# Mutations in a minibinder against a DinB family protein

The target was a DinB family protein from Bacillaceae.

Target sequence: MDAMSFILLNFEEVRRRSIKVWMSIPQDRLDWRPDPEAMSCREMIHHVLEGEYLYHQMLEKPLNLSLTEEDNPYKLKTFSSVEEALKFAQPYREKFIEFLGILNENQLTEVKIDRSEMGYIRELGDMLLRVAYHESVHTGQLLDYLRTAKIPCPLIWD

Starting binder: STKEEAEELLEILRKNPRADKYMKIAFKQFKEFSKKTDDPEELYAYFLDLLKKVKFALKIMRFFQR

Here is the predicted structure of the unmutated complex.
């Protein structure tokens, strides 16, 4: 198994586990949040899905000023359910997976993503792992939301 | 107006030092476009569009902070 295959496996497994957590949130608890400053469950799911889309745009064309917020399909979108959110996101996730499929292993270390305005420059492979890591952090936050809200937590260890 | 929108957005963006890298790119593109027309409405519309693209690039940047 090469490095790109493990990166793809990681994306698949993180999303599979995220979906178990998301689907465990009762429909009438999607707007629950632990405090006024926190994202709700609905907002956090939206944030993860939008985040993958935005990371994809940035990683494919770094420093390219080609898009505005009007081009963002997640702009002002509010999902009525987890099922609606997943259905809406599916074509954008498919395009992200297609982008991964055109990369060769050398690009993972040779392509640099310049985020110097944020104090770092990172390899493309590192940034791709960061996209999955970002989702994992929020999946962990949602598990804690479920515990705090007394909602049964799913088993995600399979 | 387009001119007023562009001037307002420019003021916001130039106060944000994290926009500087993207603003340099936008100004370079605007300079090239300005060689092709002297119509003020076209110039302000093009520039406003560039500023909106800078604003969007900053939104993407913020996703790593949440």
């Amino acid at each position: 198994m090469d490095a790109m295959s493990f990166i793809l496996l990681n994306f698949e497994e993180v999303r599979r586990r995220s979906i178990k957590v998301w689907m465990s949130i009762p429909q009438d608890r999607l707007d629950w949040r632990p405090d006024p400053e926190a994202m709700s469950c609905r907002e956090m799911i939206h944030h993860v899905l939008e985040g993958e889309y935005l990371y994809h745009q940035m990683l494919e064309k770094p420093l390219n000023l080609s898009l505005t917020e009007e081009d963002n399909p997640y702009k002002l979108k509010t999902f009525s359910s987890v099922e609606e959110a997943l259905k809406f996101a599916q074509p954008y996730r498919e395009k992200f997976i297609e982008f991964l499929g055109i990369l060769n292993e050398n690009q993972l270390t040779e392509v640099k993503i310049d985020r110097s305005e944020m104090g770092y420059i990172r390899e493309l492979g590192d940034m791709l792992l960061r996209v999955a890591y970002h989702e994992s952090v929020h999946t962990g936050q949602l598990l804690d939301y479920l515990r705090t809200a007394k909602i049964p937590c799913p088993l995600i260890w399979d | 107006s387009t001119k007023e929108e562009a001037e307002e957005l420019l003021e916001i963006l130039r106060k944000n030092p994290r926009a500087d890298k993207y603003m340099k790119i936008a100004f370079k593109q605007f300079k090239e476009f300005s060689k092709k027309t002297d119509d003020p409405e076209e110039l302000y519309a093009y520039f406003l569009d560039l500023l909106k693209k800078v604003k969007f690039a900053l939104k993407i940047m913020r996703f790593f902070q949440r």

No experiment stands behind these structures or binding outcomes; all are computed predictions.

## I25→Y + F63→L + F64→M

Our model estimated that I25→Y + F63→L + F64→M diminished binding. The binder's F63 had lain against target H47, E50, G51 and L54, but the smaller leucine reached only L54. Y25 lost target L63, and M64 exchanged target R130 for M58. Underfilling the site at position 63 was one plausible cost. The starting design remained the running best.

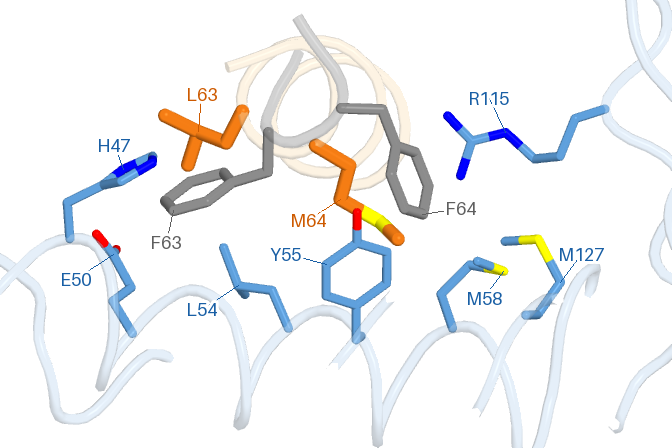
Binder F63→L and F64→M near target H47, L54 and Y55, with old side chains gray, new ones orange and target residues blue. Only one of the repeated predictions is pictured each time, with dashes for its possible hydrogen bonds; the description keeps to bonds found in a majority of the models.

## A26→G + F56→L + F64→M

With A26→G + F56→L + F64→M, the binder was predicted to bind less avidly. The ring of binder F56 had spanned target L54, L67, T68, E69 and N72; leucine let go of L54 and N72. M64 added target V131 and H134, so the loss more likely came from the smaller residue at 56, or from glycine weakening helix 2.

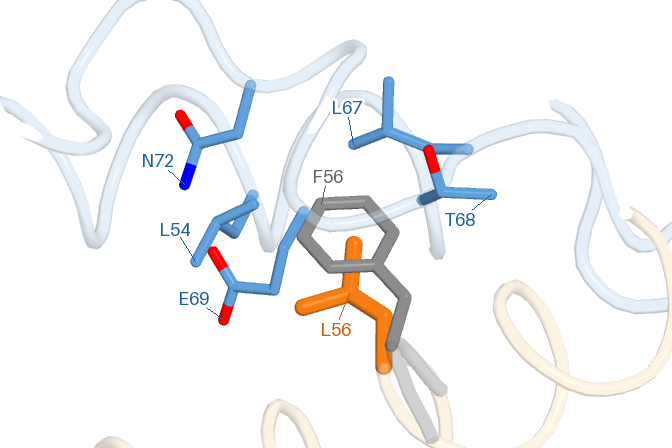
Binder F56→L among target L54, L67, T68, E69 and N72.

## A57→Q + M61→D

Once A57→Q + M61→D was in the sequence, computed affinity was lower. Binder D61 formed a salt bridge with target R115, but gave up methionine's packing on R115 and E117 and its backbone hydrogen bond. Binder Y22 also lost E117, while Q57 merely grazed target L65. Here the new charge pair apparently did not repay the losses.

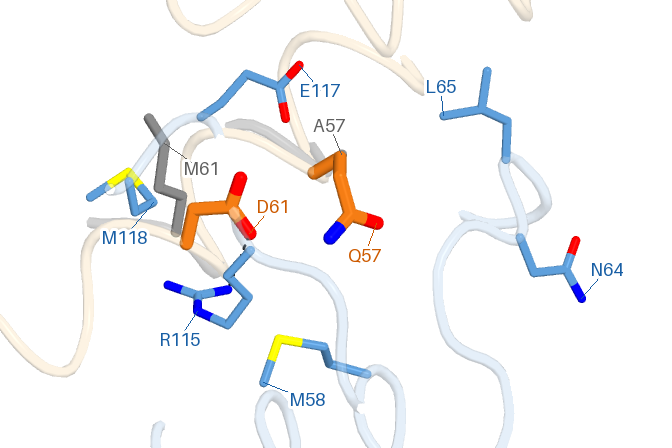
Binder M61→D and A57→Q near target L65, R115, E117 and M118.

## K21→F + K53→R

The binder was altered by K21→F + K53→R, and its predicted grip loosened. Binder F21 packed on target L63 and E117 but, being uncharged, could not keep lysine's salt bridges to D114 and E117. R53 hydrogen-bonded to the backbone of target L65 while losing S66 and L67. The lost charge pairing was a likely contributor.

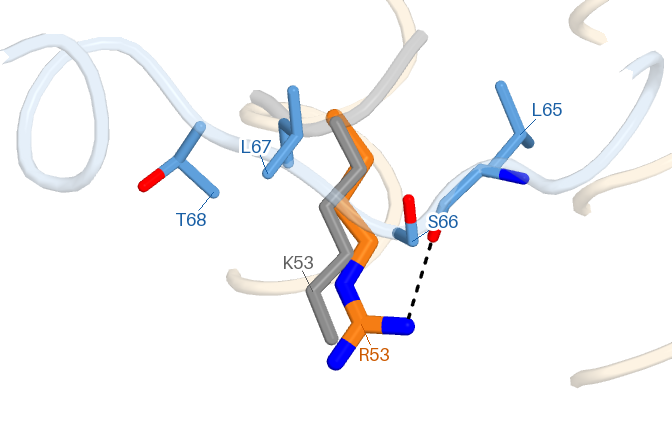
Binder K53→R beside target L65, S66, L67 and T68.

## A26→L + K53→Y

The next change was A26→L + K53→Y, and the modelled outcome was a steep decline in binding. The mutant could not be placed reliably on the target, so its contacts offered no explanation. Both old residues had faced target L65, and bulkier replacements may have crowded that loop.

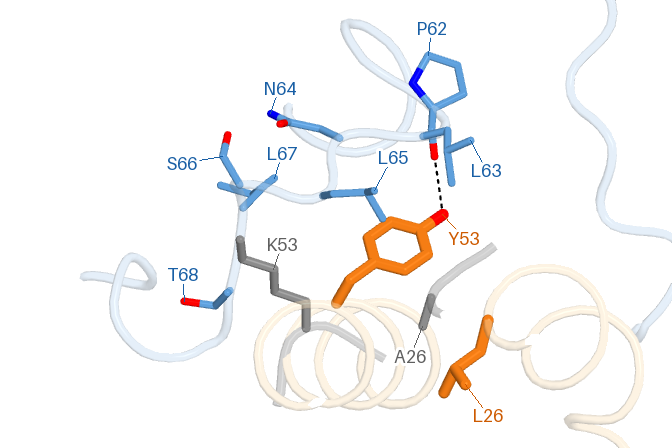
Binder K53→Y and A26→L by the target loop from P62 to T68.

## K21→R + M61→D + F64→M

K21→R + M61→D + F64→M, placed in the running best, shifted predicted binding favorably. Binder R21 kept the salt bridges to target D114 and E117, D61 paired with target R115, and M64 packed on target Y55, M58 and R115. Binder P17 and R18 also gained contacts along this stretch, although Y22 lost E117.

D61 and M64 had each appeared in weaker mutants, so the benefit may have come from arginine, whose broad charged group suits neighboring carboxylates, or from the combination. All three mutations were carried forward.

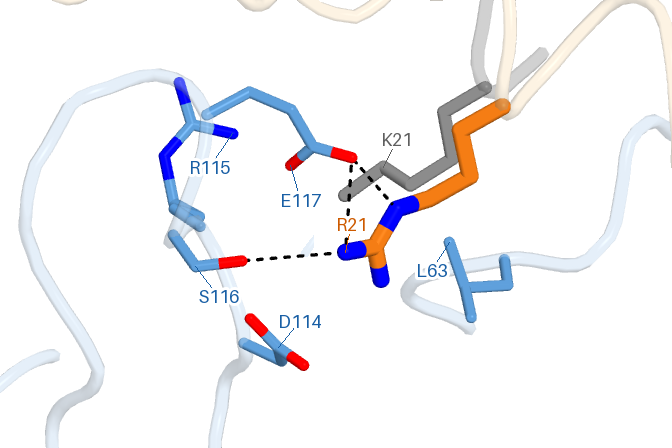
Binder K21→R near target L63, D114 and E117.

## R18→V + R21→K + F56→I

Our model estimated that R18→V + R21→K + F56→I sharply diminished binding. No dependable bound arrangement emerged, leaving only the old contacts as clues. Binder R18 had paired with target E117 and hydrogen-bonded to the backbone of D114, neither of which a valine side chain can do. The mutant also shed the broad F56 ring and the arginine at 21.

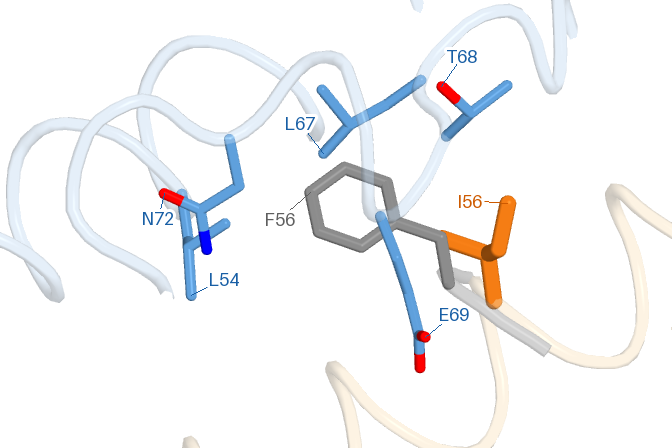
Binder F56→I with target L54, L67, T68, E69 and N72.

## F63→H + R66→Q

With F63→H + R66→Q, the binder was expected to bind more avidly. Binder H63 preserved phenylalanine's packing on target H47, E50, G51 and L54, and added hydrogen bonds to H47 and to the backbones of H47 and G51. Unlike leucine, a polar ring seemed both to fill this site and to satisfy its polar groups. Q66 lost target M39 but kept the backbone hydrogen bond to H138. The pair entered the running best, their separate contributions unresolved.

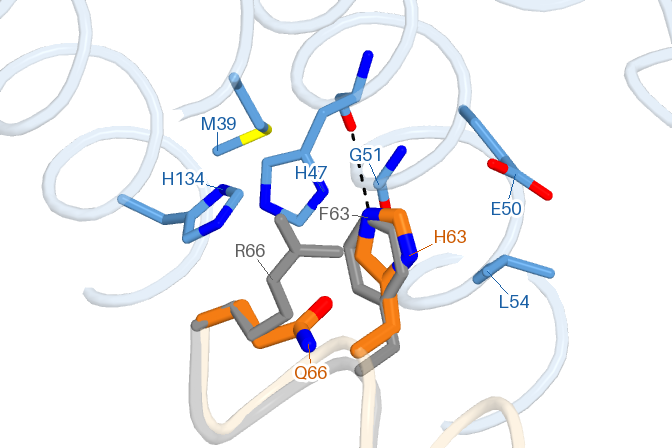
Binder F63→H and R66→Q near target M39, H47, E50, G51 and L54.

## Y22→F + K53→S + A57→Q

Once Y22→F + K53→S + A57→Q was in the sequence, predicted affinity was higher. Where binder K53 had rested along target residues 65 to 68, the short S53 hydrogen-bonded to the backbones of L65 and L67. F22 moved from target L65 to L63 and R115, and binder V54 now packed on L65.

Q57, which had made little contact in the earlier mutant, hydrogen-bonded to target R115 and the backbone of N64. Smaller neighbors may have let the target loop settle against these polar groups. Although binder P17 and R18 lost some contacts, this mutant became the running best.

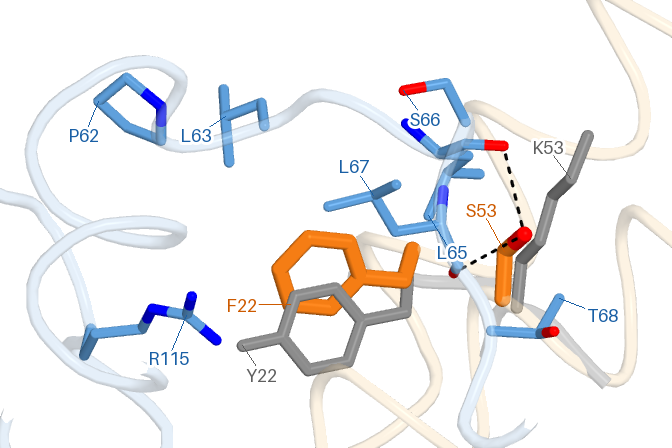
Binder K53→S and Y22→F near target L63, L65, L67 and R115.

## M23→L + D49→H

The binder was altered by M23→L + D49→H, and its predicted grip stayed much as it was. Binder D49 had only brushed target T68, whereas H49 hydrogen-bonded to the backbone of target S66. Position 23 made no lasting contact with either side chain. The added bond brought no evident benefit, and neither mutation was kept.

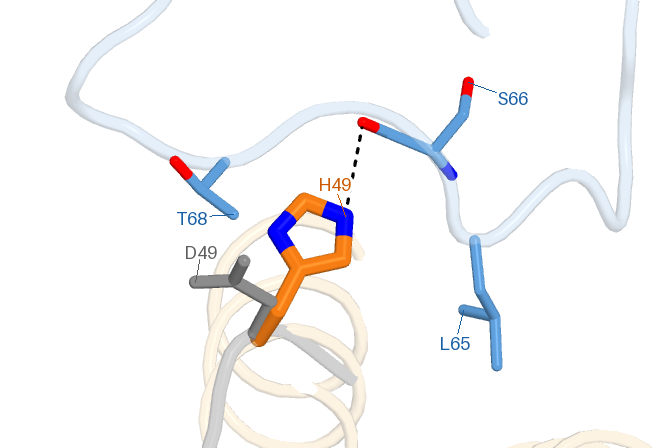
Binder D49→H beside target L65, S66 and T68.

## M23→L + D49→H + R62→D

The change M23→L + D49→H + R62→D produced essentially no difference in modelled binding. Binder H49 again reached the backbone of target S66. Comparison with the preceding mutant isolated the charge reversal at binder position 62, which mattered little, probably because neither residue engaged the target steadily.

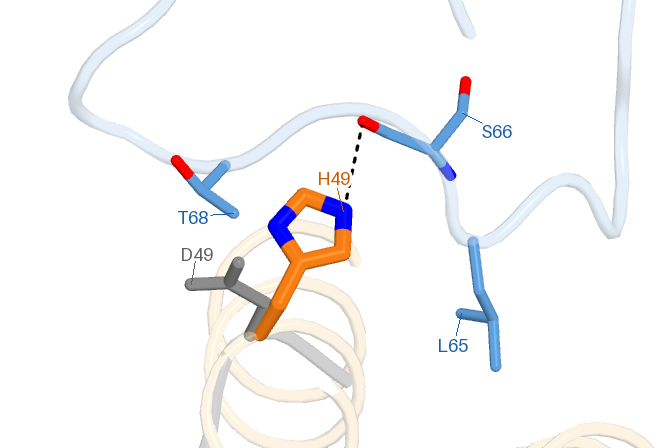
Binder D49→H near target S66 and its neighbors L65 and T68.

## Q29→K + K36→E + D49→H

Q29→K + K36→E + D49→H, placed in the running best, left predicted binding about where it was. Binder position 29 lost a glancing contact with target L65, and position 36 stayed clear of the interface. H49 only skimmed target L65, S66 and T68, suggesting that its hydrogen bond was dispensable.

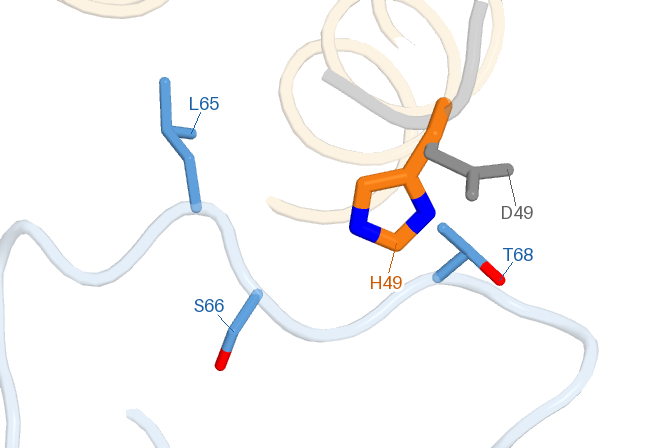
Binder D49→H with target L65, S66 and T68.

## I12→E + D38→S + D49→H

Our model estimated that I12→E + D38→S + D49→H scarcely changed binding. Binder positions 12, in helix 1, and 38, in a loop, had no sustained target contact before or after. H49 once more bonded to the backbone of target S66, perhaps only replacing a bond to water. The running best was retained.

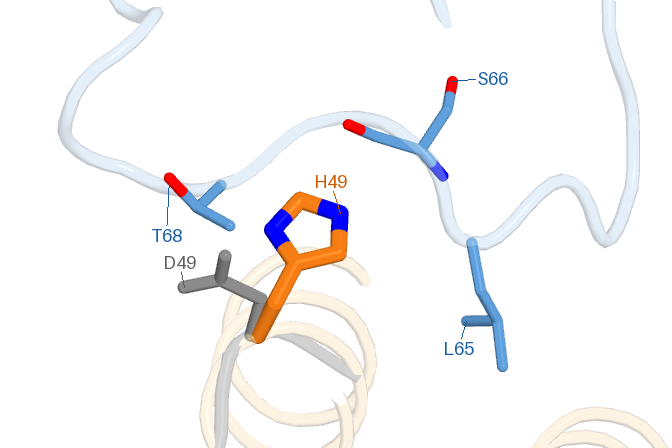
Binder D49→H alongside target L65, S66 and T68.

## P17→F + R21→K + D61→E

With P17→F + R21→K + D61→E, the binder was predicted to bind far less avidly. Binder K21 kept the salt bridge to target D114, but lost the one to E117 and the hydrogen bond to the D114 backbone. F17 made no stable contact. The longer E61 still paired with target R115 and reached Y120, yet binder R18 and Q65 lost their packing on target E117 and M118, respectively. Conserving charge was apparently not enough, although replacing the proline may also have disturbed helix 2.

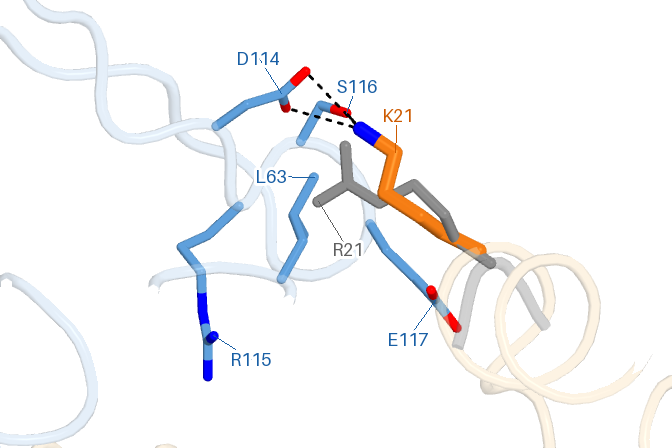
Binder R21→K near target D114, R115 and E117.

## R21→Y + V54→I + M64→D

Once R21→Y + V54→I + M64→D was in the sequence, computed affinity was much lower. Binder Y21 packed on target L63 and E117 without arginine's salt bridges, and I54 touched target L65 as valine had. D64 gained a hydrogen bond to target Y55 and a salt bridge to R130, but lost G51 and H134. Losing the charge at 21, and placing one against a partly nonpolar surface at 64, could both have been costly.

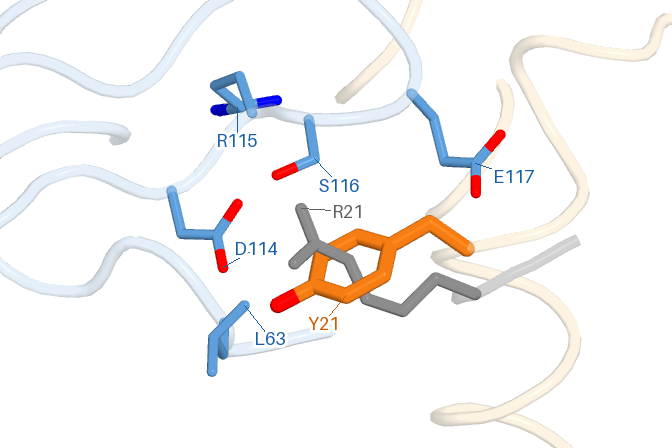
Binder R21→Y near target L63, D114 and E117.

## R21→P + S53→K + M64→F

The binder was altered by R21→P + S53→K + M64→F, and its predicted grip loosened greatly. Binder P21 kept only packing on target E117, and proline can distort a helix. K53 lost serine's hydrogen bonds to the target loop. F64 retained methionine's partners and added target V131, making the other two mutations likelier causes.

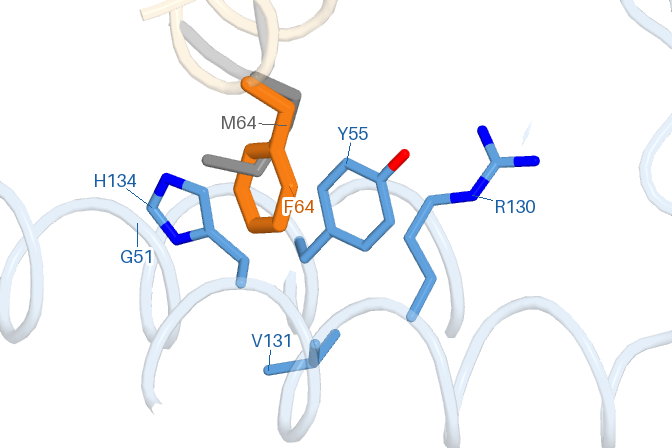
Binder M64→F among target G51, Y55, V131 and H134.

## What the target wanted from a binder

The best design overall carried K21→R + Y22→F + K53→S + A57→Q + M61→D + F63→H + F64→M + R66→Q. It was predicted to bind far better than the starting design, with a confidently modelled interface.

Final binder: STKEEAEELLEILRKNPRADRFMKIAFKQFKEFSKKTDDPEELYAYFLDLLKSVKFQLKIDRHMQQ

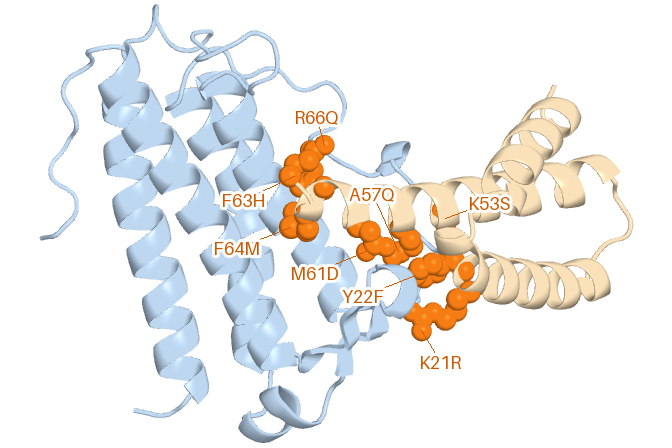
The final complex, with the target pale blue, the binder pale orange and side chains that differ from the start as orange spheres.

Because mutations came in groups, individual preferences remained inferences. The predictions favored matched charges: binder R21 against target D114 and E117, with R18 alongside, and D61 against target R115. Binder K59, never varied, paired with target E50 and E69.

Along target residues 63 to 68, they favored a small hydrogen-bonding side chain at binder position 53, glutamine at 57, and nonpolar packing from F22, I25 and V54. Around target L54 they favored a broad aromatic ring at binder position 56, the unvaried I60, and a polar ring at 63. Methionine served at 64, against target Y55, though it was not shown to beat phenylalanine.

The predictions argued against replacing R21, adding bulk at 53, shrinking the rings at 56 and 63 to aliphatic side chains, or putting an acid at 64. The mutations tried at binder positions 12, 23, 29, 36, 38, 49 and 62 made little predicted difference.